Nanobody variants against a bacterial DNA methyltransferase

The target is bacterial methylphosphotriester-DNA--protein-cysteine S-methyltransferase.

Target sequence: MIQNERIIDEYYKMLVEKNSKYEGIFFVGVKTTGIFCRPTCPAKKPKKENCEFFQTAKEATLASYRPCKRCQPVNYSPLS

Starting nanobody, numbered sequentially like the target: EVQLVESGGGLVQPGGSLRLSCTTSTSLSNLLLMGWYRQAPGKQRELVASIFISGTTHYADSMKGRFTISRDNARNTVFLEMNNLTTEDTAVYYCNAIEHSRYRPLQEYWGQGTQVTVSS

All structures and binding changes here are computed predictions, unconfirmed by measurement.

Should the binder carry tyrosine in place of His58, its affinity is predicted to rise. The CDR2 histidine has no stable partner, whereas tyrosine lies against target Arg6, plausibly because its larger ring reaches the long arginine side chain. The backbones of binder Ser101 and Arg104 also gain hydrogen bonds to target Gln55. This variant becomes the baseline.

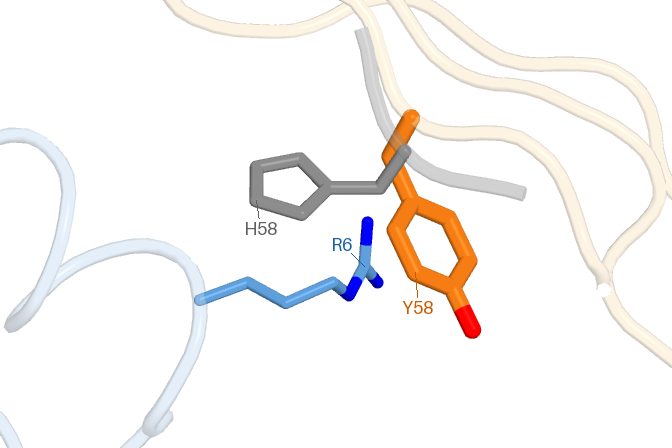
Tyrosine (orange) in place of His58 (gray), with target Arg6 (blue). Only one of the repeated predictions is pictured each time, with dashes for its possible hydrogen bonds; the text follows the consensus of the predictions, so the two can differ.

For glutamine in place of Pro105, the prediction is weaker binding than the baseline. The CDR3 proline only grazes target Gln55. Glutamine hydrogen-bonds to target Glu59, but the binder shifts, gaining some contacts while its Ser101 and Arg104 lose their bonds to target Gln55. Proline may help shape the loop, and it stays.

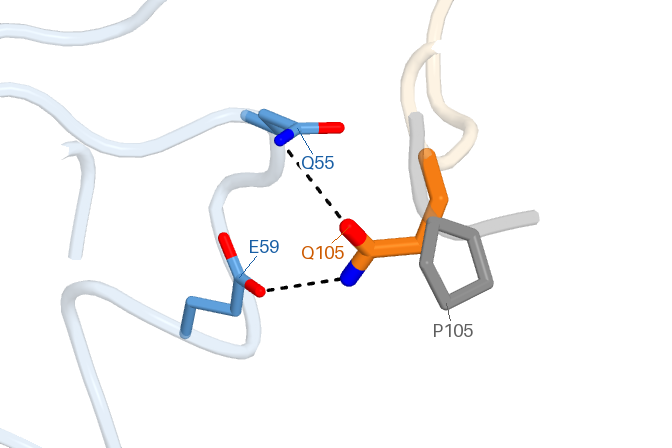
Glutamine in place of Pro105, with target Gln55 and Glu59.

The variant with threonine in place of Ser54 is modelled to engage the target less strongly than the baseline. Both CDR2 residues hydrogen-bond to target Glu10 and rest against target Met14 and Tyr22, so the contacts do not explain the drop. The baseline stands.

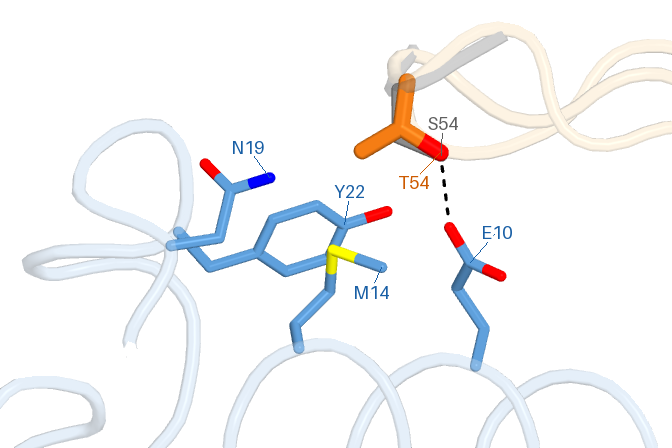
Threonine in place of Ser54, with target Glu10, Met14, Asn19 and Tyr22.

Tyrosine in place of both Phe52 and Leu106 is a large predicted loss for binding. In the baseline, Phe52 in CDR2 sits against target Ile7 and Glu10, while Leu106 in CDR3 meets target Gln55 through packing and a backbone hydrogen bond. The variant cannot be placed reliably on the target, and neither replacement can be blamed alone. Both are dropped.

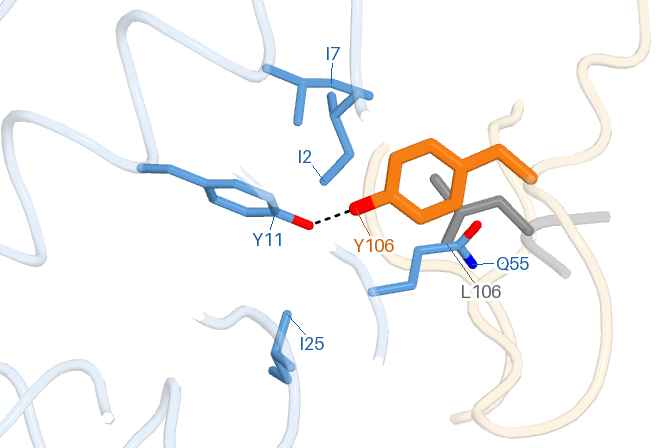
Tyrosine in place of Leu106, with target Ile2, Ile7, Tyr11, Ile25 and Gln55.

With leucine in place of Phe52 and tryptophan in place of Arg102, affinity is expected to fall sharply. Leucine removes the ring lying on target Ile7 and Glu10, and tryptophan adds bulk where the CDR3 arginine skims target Thr56, Ser77 and Pro78. Either could be responsible, and the model is too uncertain to show new contacts. Neither is kept.

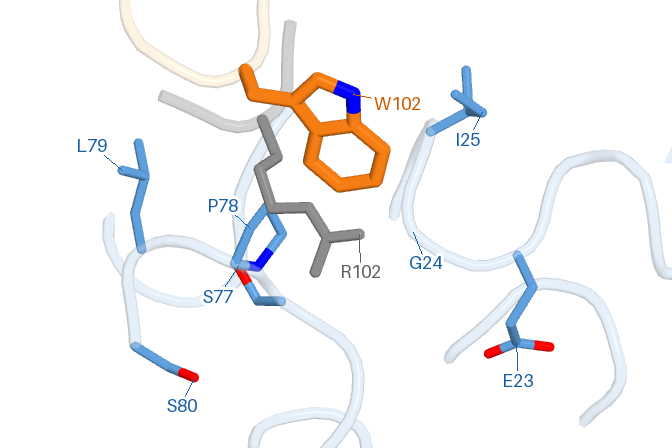
Tryptophan in place of Arg102, with target Glu23, Gly24, Ser77 and Pro78.

For aspartate in place of Phe52, the computed result is much weaker binding. Again no trustworthy complex emerges, but this time the replacement is isolated. A short acid probably cannot cover target Ile7 as the ring does, and it would sit near the like charge of target Glu10. Phe52 stays.

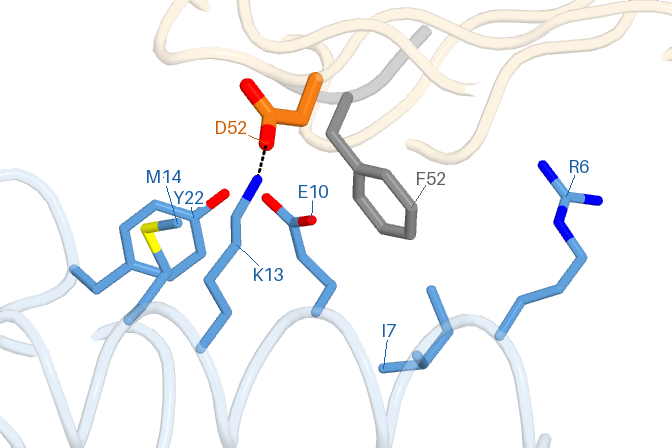
Aspartate in place of Phe52, with target Arg6, Ile7 and Glu10.

The variant with glutamate in place of Ile53 is predicted to bind more strongly than the baseline. This CDR2 position trades packing against target Tyr22 for a salt bridge with target Lys21, a likely source of the gain. The binder also resettles: its Tyr37 and Phe52 engage target Arg6, and its Arg102 bonds to the backbone of target Glu23, while its Leu32 and Ser54 lose some packing. Glu53 joins the baseline.

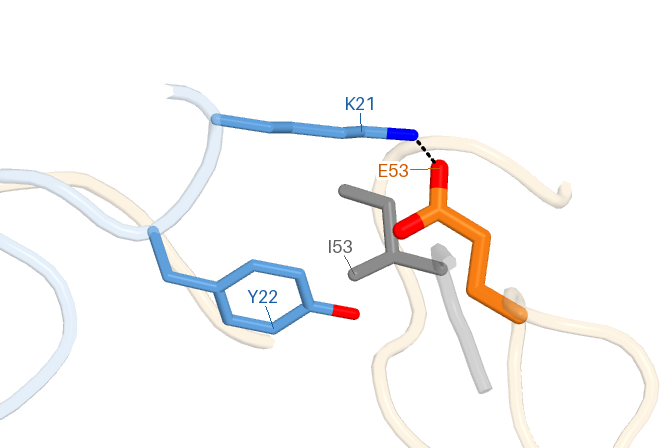
Glutamate in place of Ile53, with target Lys21 and Tyr22.

Tyrosine in place of His100 is predicted to be roughly neutral for binding. The CDR3 histidine already leans on target Tyr22 and Ile25. Tyrosine keeps that packing, reaches target Lys21 and hydrogen-bonds to Tyr22. Losses elsewhere, including binder Leu32 leaving target Ile7, may offset these additions. The baseline is unchanged.

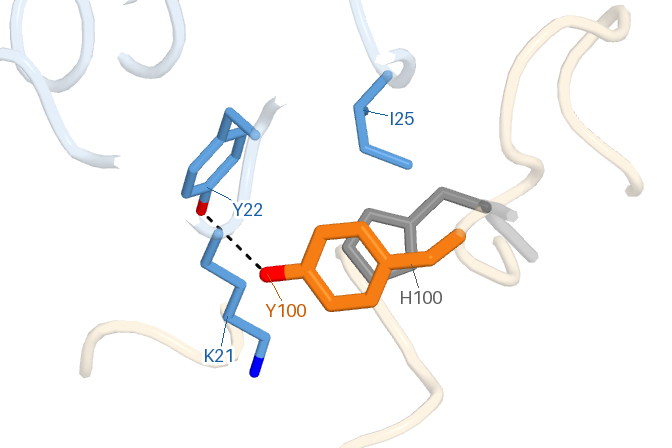
Tyrosine in place of His100, with target Lys21, Tyr22 and Ile25.

Should the binder carry isoleucine in place of Glu53 and arginine in place of Ser101, its modelled affinity falls. The salt bridge to target Lys21 disappears, and isoleucine only brushes target Tyr22. In CDR3, arginine hardly reaches the target, much like serine. Given the earlier gain from Glu53 alone, the lost bridge is the likelier cause. Both replacements are discarded.

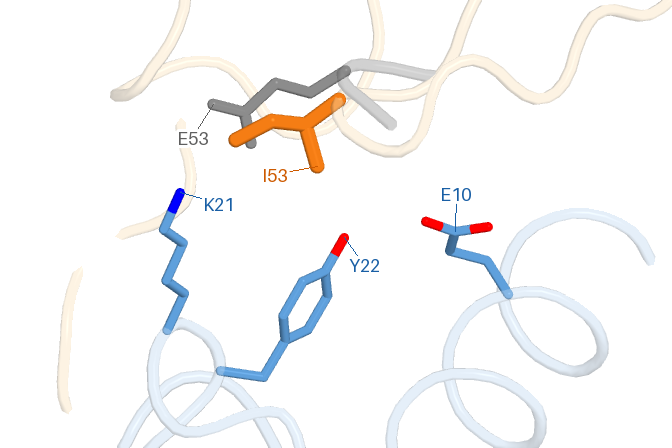
Isoleucine in place of Glu53, with target Glu10, Lys21 and Tyr22.

For phenylalanine in place of Leu32, the prediction is weakened binding. The CDR1 leucine nestles against target Ile7 and Tyr11, and phenylalanine additionally touches target Glu10 and Tyr22. The wider contact does not explain the loss, though a rigid ring may fit this spot less comfortably. Leu32 stays.

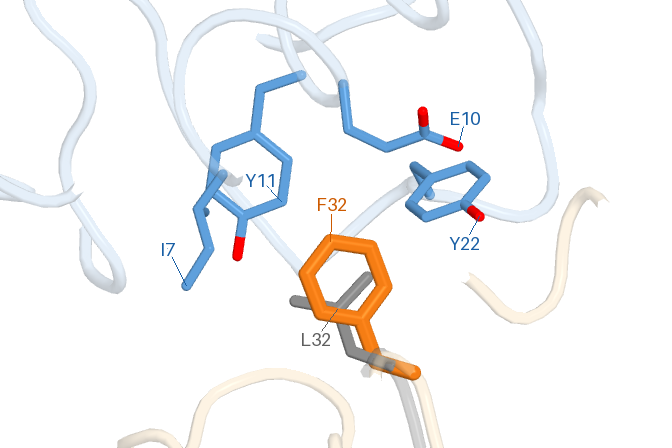
Phenylalanine in place of Leu32, with target Ile7, Glu10, Tyr11 and Tyr22.

The variant with aspartate in place of Thr56 and phenylalanine in place of Ser101 is expected to bind about as strongly as the baseline. The CDR2 threonine hydrogen-bonds to target Glu10 and Lys13. Aspartate forms a salt bridge with that lysine but sits close to the glutamate, so attraction and repulsion may cancel. Binder residue 101 still only grazes target Gly24 and Ile25. Neither replacement is carried forward.

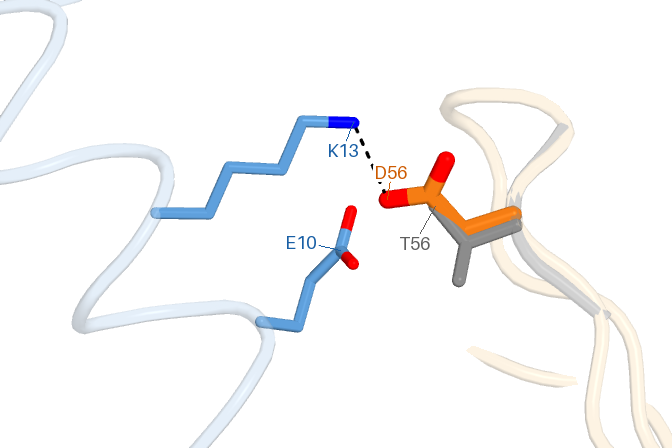
Aspartate in place of binder Thr56, with target Glu10 and Lys13.

Glutamate in place of Leu33, together with threonine in place of Ser54, is a predicted gain for binding. The CDR1 leucine scarcely meets target Ile7, whereas glutamate forms a salt bridge with target Arg6. Threonine keeps serine's hydrogen bond to target Glu10 and adds packing against target Met14 and Tyr22. Since threonine alone was unfavorable earlier, the bridge seems the likelier contributor, although the binder has shifted since then. Both enter the baseline.

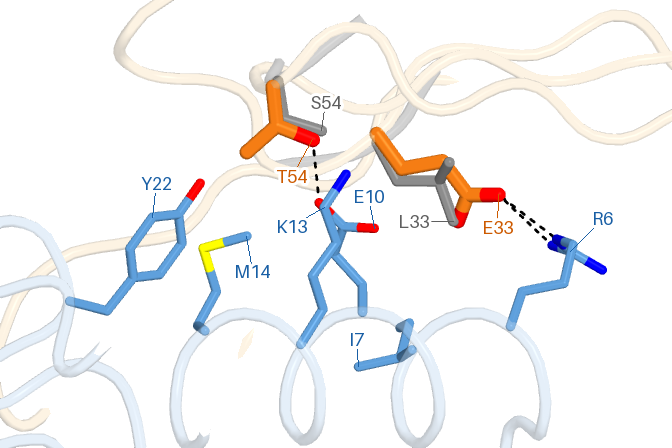
Glutamate in place of Leu33 and threonine in place of Ser54, with target Arg6, Ile7, Glu10, Met14 and Tyr22.

With tyrosine in place of His100 and phenylalanine in place of Tyr103, computed affinity rises. Tyr100 retains the packing against target Tyr22 and Ile25 and hydrogen-bonds to target Lys21. Further along CDR3, Phe103 keeps the backbone pairing with target Gly24, gives up a hydrogen bond to the backbone of target Tyr76, and exchanges target Phe27 for Pro78 as a packing partner. Tyr100 alone was about neutral on an earlier baseline, which points to Phe103 or the combination. Both are kept.

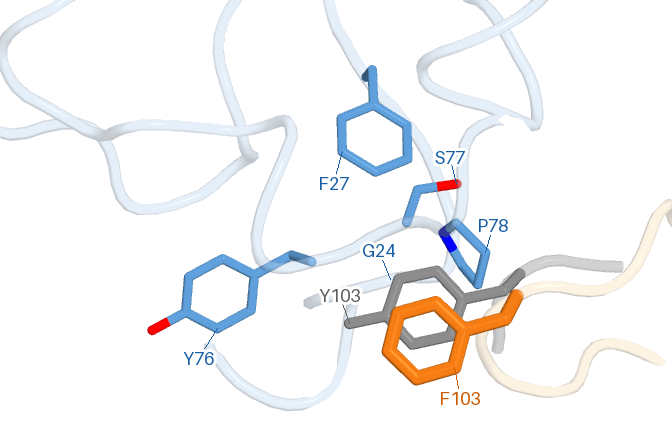
Phenylalanine in place of Tyr103, with target Gly24, Phe27, Tyr76, Ser77 and Pro78.

For histidine in place of Arg102, modelled binding is weaker than the baseline. Both residues hydrogen-bond to the backbone of target Glu23 and touch target Ile25, but histidine loses the contact with target Gly24. The longer, flexible arginine probably follows this target loop better, and it stays.

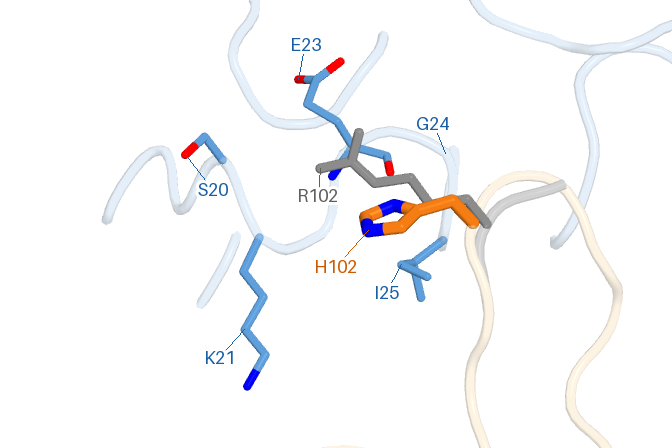
Histidine in place of Arg102, with target Glu23, Gly24 and Ile25.

The variant with arginine in place of Thr56 is predicted to hold the target less tightly than the baseline. Threonine's hydrogen bond to target Glu10 gives way to salt bridges with target Glu10 and Glu17. However, arginine also presses against the positive target Lys13, and binder Thr54 loses its packing against target Glu10. These costs apparently outweigh the bridges, and threonine is retained.

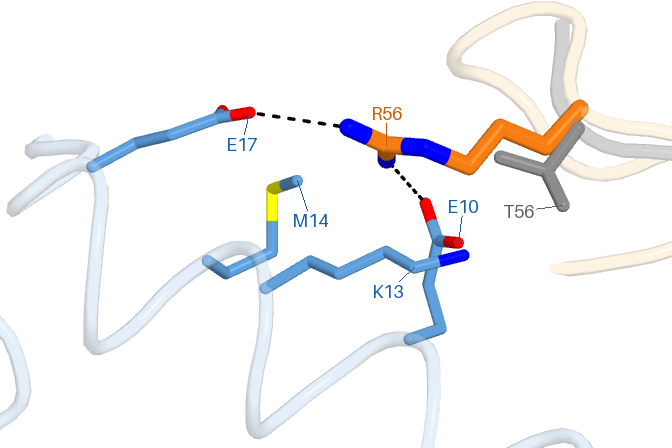
Arginine in place of binder Thr56, with target Glu10, Lys13, Met14 and Glu17.

Tyrosine in place of both Arg102 and Phe103 is a computed loss for binding. Tyr102 hydrogen-bonds to the target backbone at Lys21 instead of Glu23. Tyr103 regains its bond to the backbone of target Tyr76 and its contact with target Phe27, but stops packing against target Tyr76 and Pro78. The effects cannot be separated, and neither replacement is kept.

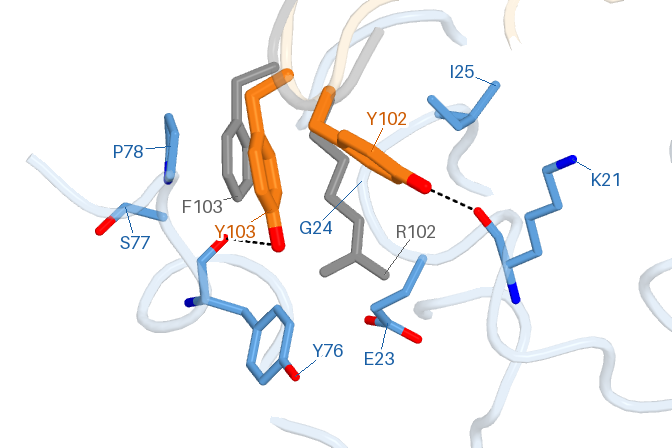
Tyrosine in place of Arg102 and Phe103, with target Lys21, Glu23, Gly24, Tyr76 and Pro78.

The best design overall carries Glu33, Glu53, Thr54, Tyr58, Tyr100 and Phe103. It is predicted to bind far better than the starting nanobody, with a confidently modelled interface.

Final sequence: EVQLVESGGGLVQPGGSLRLSCTTSTSLSNLLEMGWYRQAPGKQRELVASIFETGTTYYADSMKGRFTISRDNARNTVFLEMNNLTTEDTAVYYCNAIEYSRFRPLQEYWGQGTQVTVSS

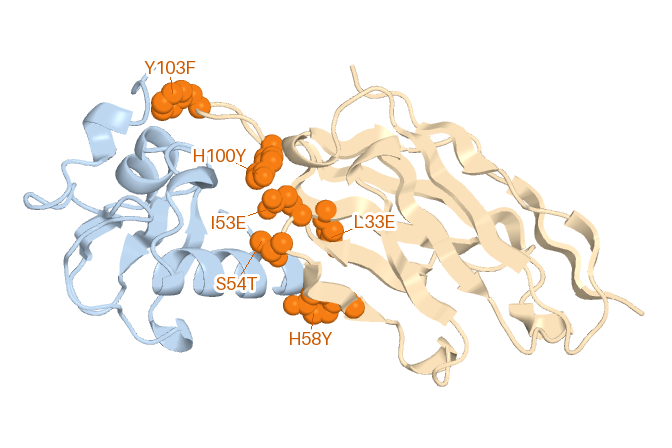
The final complex, with the target pale blue, the binder pale orange and the side chains that differ from the start as orange spheres.

The predictions favor a binder with a hydrophobic center, Phe52 and Leu32, over target Ile7, and with glutamates at 33 and 53 to pair with target Arg6 and Lys21. Binder Tyr37, Leu47 and Tyr58 further surround that arginine, while small hydroxyl side chains at 54 and 56 bond to target Glu10. In CDR3, they favor an aromatic residue at 100 against target Tyr22 and Ile25, arginine at 102 along target Glu23 to Ile25, and Phe103, in combination with Tyr100, against target Tyr76 to Pro78. Binder Leu106 supplies the contact with target Gln55.

On the binder, the predictions argue against replacing Phe52, particularly with an acid, and against phenylalanine at 32, histidine at 102 or glutamine at 105. A charge at 56 brings no predicted benefit, probably because target Glu10 and Lys13 lie so close together that either sign meets some repulsion.